Interviewer: The target is restriction endonuclease subunit R from a Crocinitomicaceae bacterium.

Target sequence: MATETNQAWVQIGEQRLPQLNLPPFAANFRTSDKRNEIKCLSRKKFVALEPEEWVRQHWLHHLSQALNYPLGLISVEHPLNLNGMTRRADIICHDRQGQALLMVECKRHDVPLSKAVLDQILRYHLALKTPTILISNGMQHQAFSAGTNGFEALDFLPLYPKNAEK

Starting binder: ETFAQAVIRELRRRDIDKITRGELKEIVRELAREKRLTNVDVDEAVEEVIYILKMFSPDLRLDGSGDDQVIDFPGGLLRRRSQ

Predicted complex (target, then binder):
Amino acid sequence: MATETNQAWVQIGEQRLPQLNLPPFAANFRTSDKRNEIKCLSRKKFVALEPEEWVRQHWLHHLSQALNYPLGLISVEHPLNLNGMTRRADIICHDRQGQALLMVECKRHDVPLSKAVLDQILRYHLALKTPTILISNGMQHQAFSAGTNGFEALDFLPLYPKNAEK
Amino acid sequence: ETFAQAVIRELRRRDIDKITRGELKEIVRELAREKRLTNVDVDEAVEEVIYILKMFSPDLRLDGSGDDQVIDFPGGLLRRRSQ
């Protein structure tokens, strides 16, 4: 009897991670002290291969390779000071003047994209005034553009702008 | 924006959430002509459009084959008729 599911999986040693709704990339894995690790594209070192990190690496590769965001202008786990409290933005893409162009909040694949997740991203956005916000669990992606009169949903992420001076 | 992104913007402008592959090819050709693009590979553009729609429309369905293939993305268009 053939057993087939709607969810494809990638096997890494003894660990299984879902195939995401994002372009695959040539991941660099290793095992260290009984743990699987993945080389982070942005941080240029191996980090623990957790489900959220799997989503984050997919987005880092897609942003830099398909959407032309310069890797050197992408920050991972960026510190954010919001009303005296230190928070961390998951991924932030900047222009050459240091202004945030795009913020990505990554969740593990089995976390629903809820209003609570959106509210959390909005709080980060207010502190950074980021024009584009993406929330993703790797299976579903919700993107928004921010303007003076609120947020509009997007059908795709913008490319890195060629005239991103200023 | 890419050409595929421009096609998706046109689908949104026309309020399309279900289309055949043949009909999508026609839209691709119309938009390429309007933008005076002479080297558009229609099949590759259609595949790129479907790929992007799948990313932001996880309920996208493909039924059938060839130009009669139906592309249905009702759950993935985040902004429809909003003010």

Designer: Every structure and outcome here is a computed view of the interface, not a laboratory measurement.

Interviewer: The first trial makes R9Y and R12Q in the binder's helix 1. R9 grazes target F156, and R12 forms a salt bridge with target D155. Should I expect binding to stay intact or change?

Designer: It is predicted to change greatly for the worse, with no reliable pose. Glutamine lacks arginine's charge, so a lost salt bridge is a plausible cause, though the tyrosine may contribute. The starting design remains our reference, the best so far.

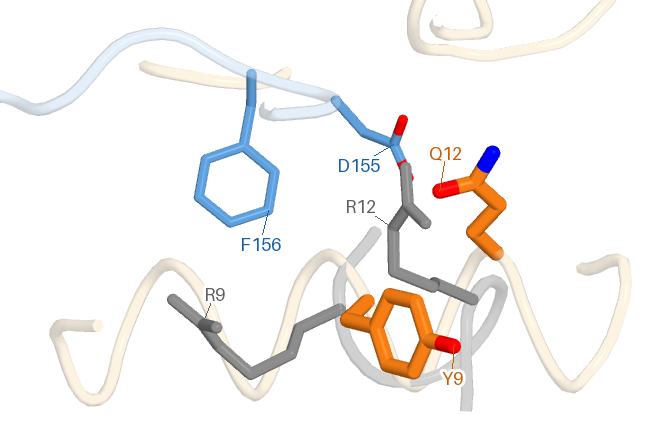
R9Y and R12Q beside target D155 and F156, with old side chains gray, new ones orange and target residues blue. Only one of the repeated predictions is pictured each time, with dashes for its possible hydrogen bonds; the text follows the consensus of the predictions, so the two can differ.

Interviewer: Next, R12H replaces that bridging arginine, along with K54R in helix 3, where K54 makes a backbone hydrogen bond to target N21. Would binding suffer?

Designer: Yes, predicted binding suffers, and neither is kept. R54 retains the backbone bond, but H12 only rests against target D155, and binder F56 loses its contact with that aspartate. Histidine, shorter and mostly neutral, probably replaces arginine poorly, although K54R cannot be cleared.

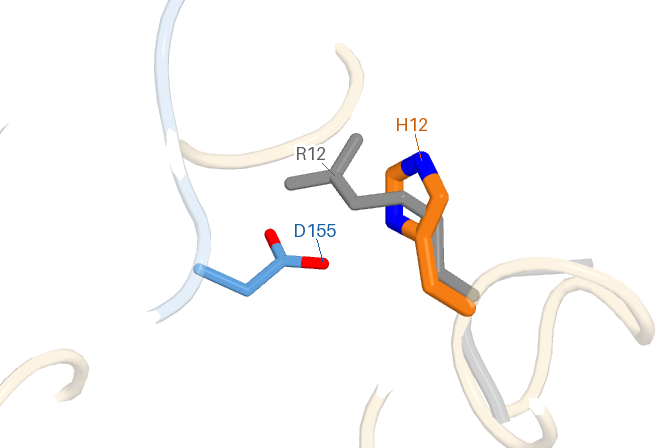
R12H beside target D155.

Interviewer: Binder I8, in helix 1, lies against target D155 and F156, while loop residue F73 has no lasting target contact. How do I8V and F73S alter recognition?

Designer: Modelled recognition improves, and this becomes the reference. V8 keeps F156 and leaves D155, while binder L78 gains contact with target D155 and binder R79 with target Q142. Smaller side chains may let that loop settle differently, but neither substitution can take the credit alone.

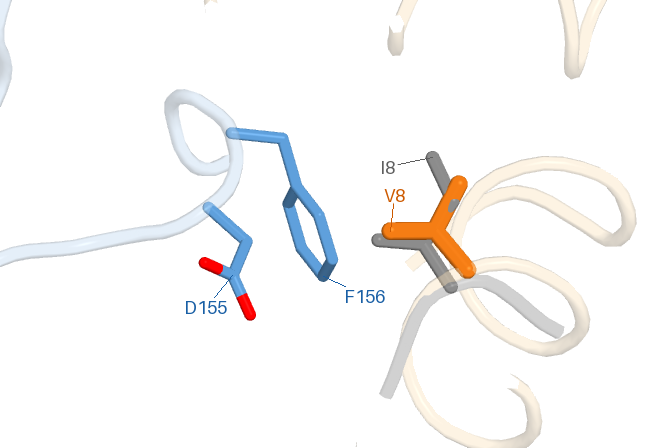
I8V beside target D155 and F156.

Interviewer: Binder M55, in helix 3, nestles against target W59, H62 and H141. Binder R79, in a loop, hydrogen bonds to target Q142 and the A143 backbone. Does M55Y with R79F enhance affinity over the reference?

Designer: No, predicted affinity is sharply diminished, with no convincing placement, so both are dropped. A rigid tyrosine may not fit where flexible methionine does, and phenylalanine cannot supply arginine's side-chain hydrogen bonds. Either could be responsible.

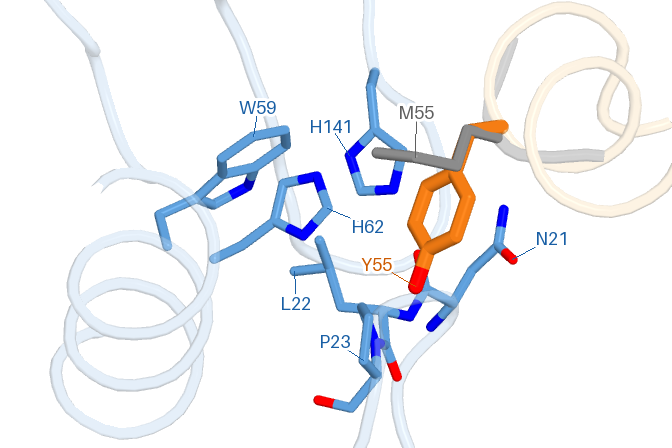
M55Y laid onto the earlier pose, with target residues including W59, H62 and H141.

Interviewer: In the binder's helix 3, I52 skims target D155 and F156, and F56 presses against both and target H141. Are I52E and F56Y harmful or helpful?

Designer: Very harmful, the predictions suggest. No dependable pose emerges, and the reference stands. Glutamate may be repelled by D155, while tyrosine may bury a hydroxyl without a partner. The pair leaves those possibilities unresolved.

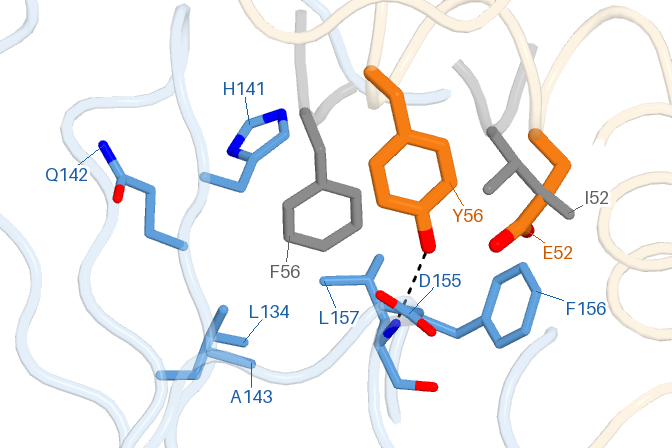
F56Y and I52E, with target residues including L134, H141, D155 and F156.

Interviewer: At the binder's N-terminus, E1 brushes target F156 and L159, and T2 rests on L159. Should I expect E1M with T2I to change binding?

Designer: Expect it to stay about the same, so the reference is unchanged. M1, I2 and binder Q5 all touch target L159, and binder R9 and I52 settle against target F156, while R12 loses some packing against target D155. More hydrophobic contact does not automatically make a better design.

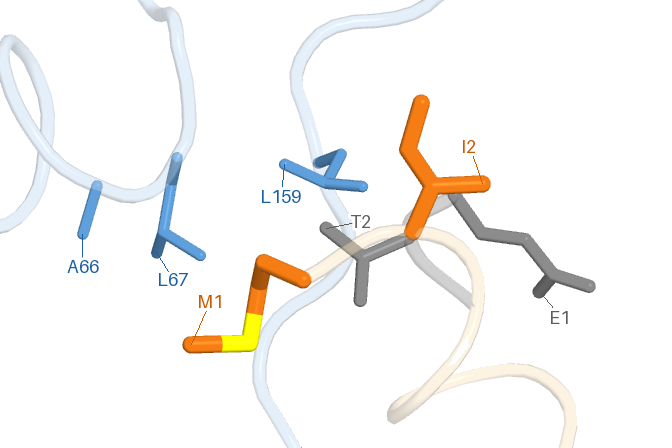
E1M and T2I near target A66, L67 and L159, with the old binder laid onto the new pose.

Interviewer: Binder loop residues S57 and R81 have no consistent target partners. If S57K and R81Y were made, would binding suffer?

Designer: No, predicted binding actually improves, and both enter the reference. Y81 hydrogen bonds to target D119 and lies against target L122 and F144, while K57 finds no regular partner. Binder M55 loses target W59, and R12 loses packing against target D155. Tyrosine's ring and hydroxyl seem suited to that mixed hydrophobic and acidic patch, but its effect is not separated from K57's.

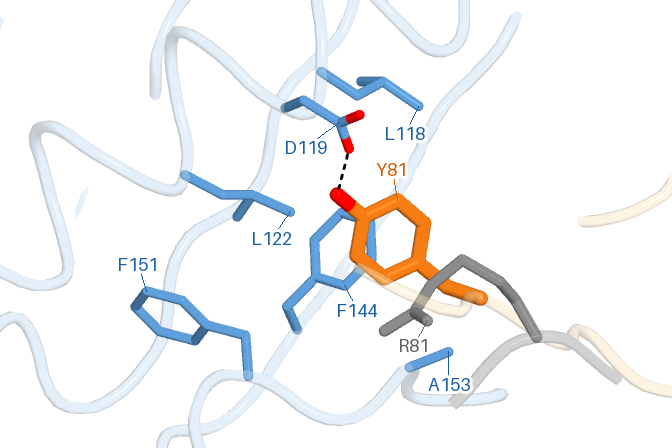
R81Y with target residues including D119, L122 and F144, the old binder laid onto the new pose.

Interviewer: Binder Q5, in helix 1, leans on target F156 and hydrogen bonds to the backbone of target L157. How does Q5F alter recognition?

Designer: Modelled recognition worsens drastically, leaving no trustworthy pose, so Q5 stays. This substitution stands alone, so the loss belongs to it. Phenylalanine cannot replace the amide's hydrogen bond, and its ring may also crowd the target backbone.

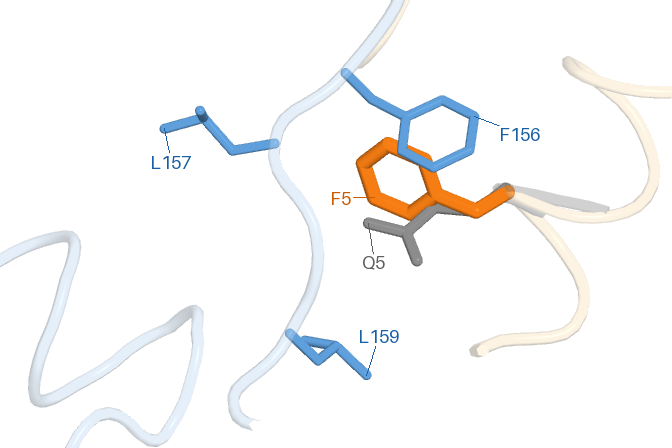
Q5F laid onto the earlier pose, beside target F156, L157 and L159.

Interviewer: Binder loop residue L78 sits against target D155. Does the L78A variant show enhanced affinity over the reference?

Designer: Yes, predicted affinity is enhanced, and L78A is carried forward. A78 has no persistent target contact, and binder Y81 loses target L122. Removing a greasy side chain from beside a charged aspartate may help, but the contacts alone do not explain the gain.

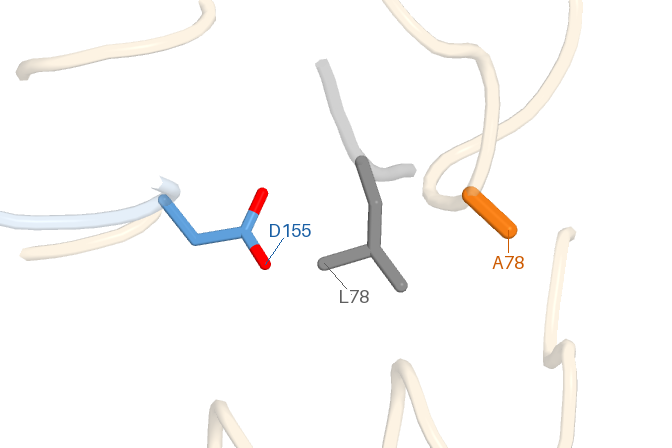
L78A beside target D155.

Interviewer: Binder R12 still bridges to target D155, and K54 keeps its backbone bond to target N21. Is R12I with K54R harmful or helpful?

Designer: Strongly harmful in the prediction, so neither stays. I12 touches D155 without pairing charges, and R54 preserves the backbone bond. Binder R79 gains a hydrogen bond to the target's H141 backbone and Y81 regains target L122, but F56 loses target L134. The missing salt bridge is my main suspect, though again two substitutions arrive together.

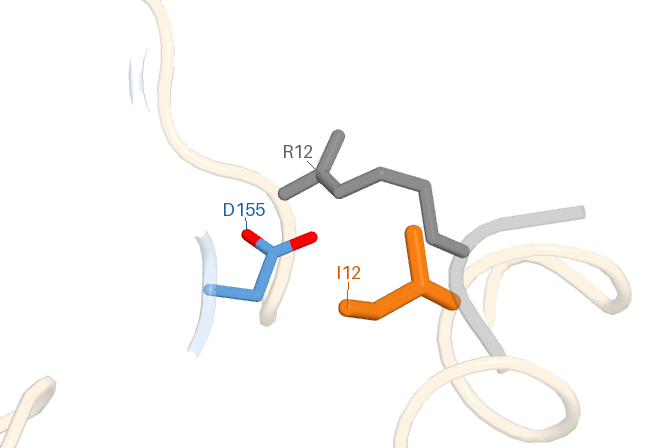
R12I beside target D155.

Interviewer: In helix 1, binder V8 rests on target F156, which R9 only just reaches. Should I expect V8A with R9F to leave binding intact?

Designer: Expect a large change for the worse, with no settled pose, and the reference holds. Alanine may be too small to cover F156, and phenylalanine removes a positive charge near target D155. Both trials with an aromatic residue at position 9 fare badly, but neither isolates it.

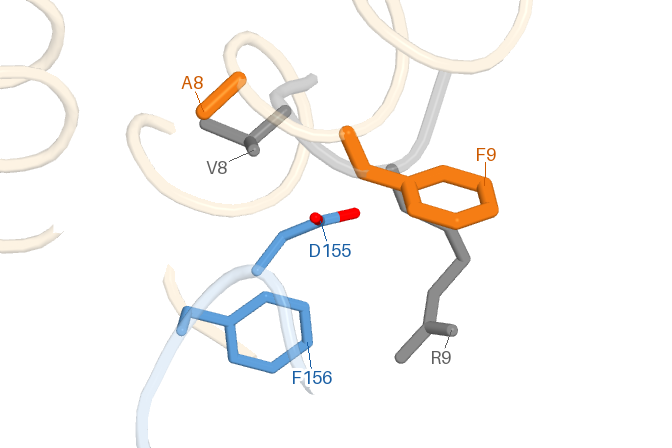
V8A and R9F beside target D155 and F156.

Interviewer: If R12S alone replaced the binder's salt bridge partner for target D155, would binding suffer?

Designer: Yes, predicted binding suffers severely, and R12 stays. S12 hydrogen bonds to D155, and binder V8 gains contact there too, yet that does not compensate. This isolates position 12 and suggests that arginine's charge and reach matter, consistent with the glutamine, histidine and isoleucine variants.

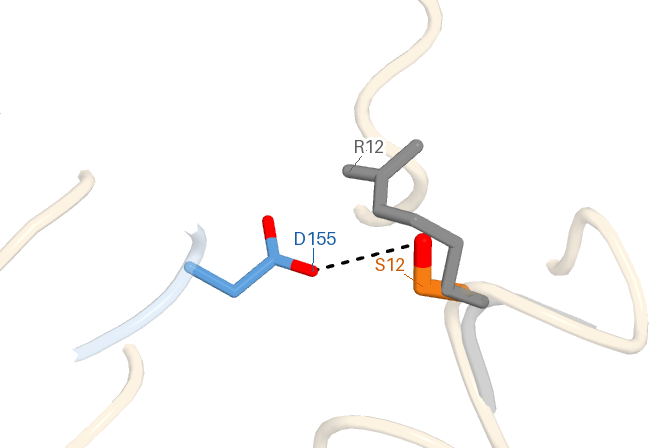
R12S beside target D155.

Interviewer: Binder Y51, in helix 3, lies against target P23. How does Y51F alter recognition?

Designer: Computed recognition worsens, so tyrosine is retained. F51 keeps P23 and adds target H62, and binder M55 regains target W59, while F56 loses target L134. Removing the hydroxyl may shift the helix's packing, but that group has no identified target partner, so the cause is uncertain.

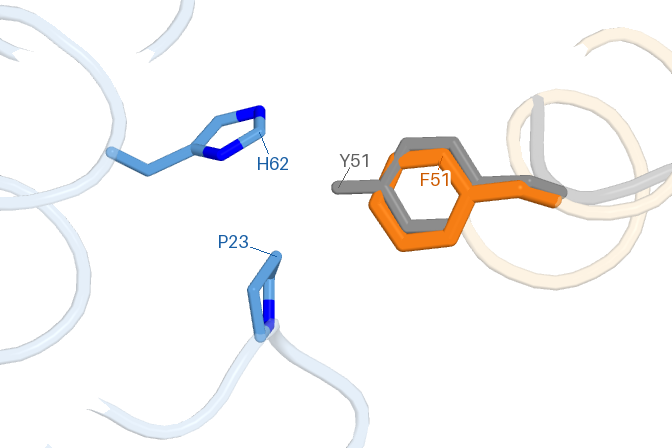
Y51F beside target P23 and H62.

Interviewer: Binder M55 now touches target L22, H62 and H141, with a backbone hydrogen bond to target N21. Binder P58, in the following loop, meets target Q140. Does M55S with P58V enhance affinity?

Designer: No, expected affinity is greatly diminished, without a credible pose, and both are discarded. Serine probably leaves methionine's space unfilled, while replacing proline may loosen the loop. Together with M55Y, this hints at a need for a flexible hydrophobic side chain, though each trial includes another substitution.

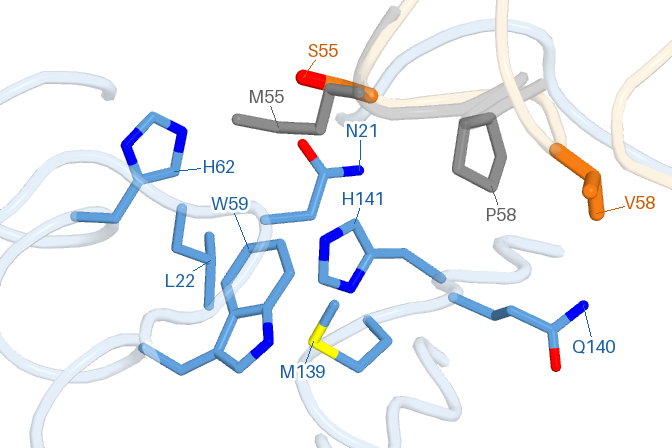
M55S and P58V laid onto the earlier pose, with target residues including L22, H62, Q140 and H141.

Interviewer: Binder T2, near the N-terminus, contacts target L159. Is T2I by itself harmful or helpful?

Designer: Very harmful, according to the prediction, so T2 stays. I2 still touches L159, and the contacts do not explain the drop. The same substitution is tolerated alongside E1M on an earlier reference, so its effect appears to depend on the surrounding sequence.

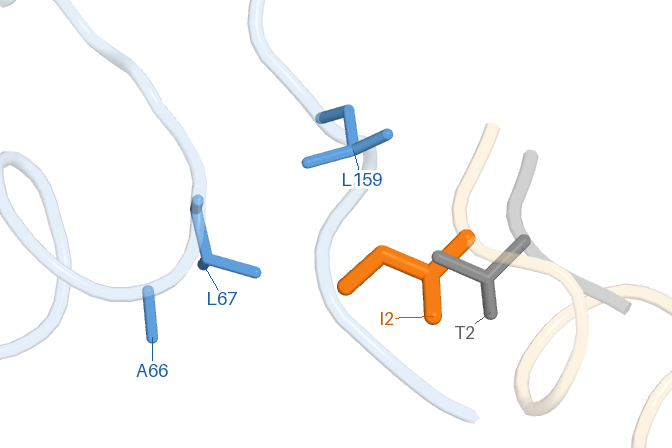
T2I near target A66, L67 and L159.

Interviewer: In the binder's loops, K57 lightly brushes target D155, and S82 has no stable target contact. Should I expect K57N with S82I to change binding?

Designer: Yes, it is predicted to become far worse, and neither is adopted. N57 has no regular partner, and I82 just grazes target K115. Binder R12 gains a hydrogen bond to the target's A153 backbone, but T2 loses target L159 and F56 loses target L134. Less positive charge near D155 could matter, as could the shifted packing.

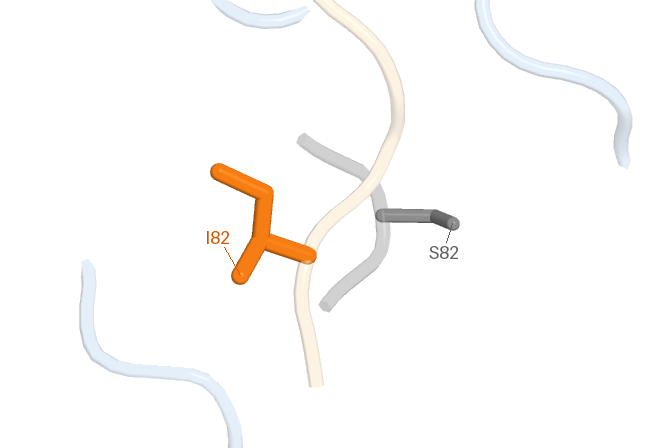
S82I, with the old binder laid onto the new pose and no target residue close enough to draw.

Interviewer: Which design is best overall?

Designer: The one carrying I8V, S57K, F73S, L78A and R81Y. It is predicted to bind far better than the start, with a confidently modelled interface.

Final binder: ETFAQAVVRELRRRDIDKITRGELKEIVRELAREKRLTNVDVDEAVEEVIYILKMFKPDLRLDGSGDDQVIDSPGGLARRYSQ

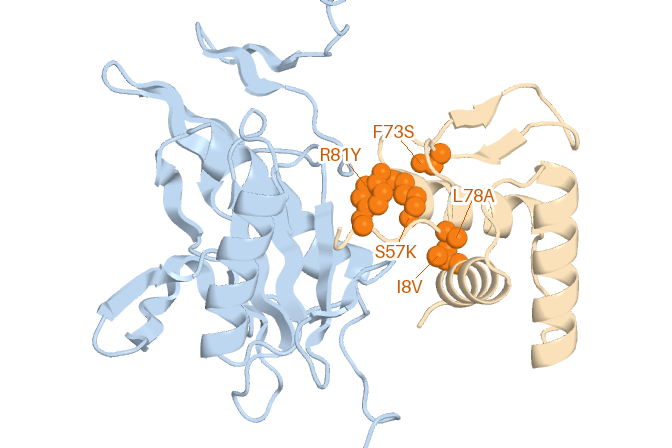
The whole final complex, with the target pale blue, the binder pale orange and side chains that differ from the start as orange spheres.

Interviewer: What does this target want from a binder?

Designer: In helix 1, the predictions favor arginine at 12 to pair with target D155, glutamine at 5 to bond to the target's L157 backbone, and a modest hydrophobic residue such as valine at 8 against target F156. Just before that helix, they favor threonine at 2 beside target L159.

Around helix 3, they favor tyrosine at 51 on target P23, flexible methionine at 55 against target L22, H62 and H141, and phenylalanine at 56 among target L134, H141, A143, D155 and F156. Positions 54 and 55 make backbone bonds to target N21, and proline at 58 meets target Q140. The side-chain preferences at 8, 55, 56 and 58 rest on paired substitutions.

In the loops, they favor small alanine at 78 and the pair K57 and Y81, although none is a firm contact in the final model. They disfavor losing the charge at 12, putting phenylalanine at 5 or removing the hydroxyl at 51, and, less certainly, placing an acid at 52 or reshaping the packing at 55 and 56.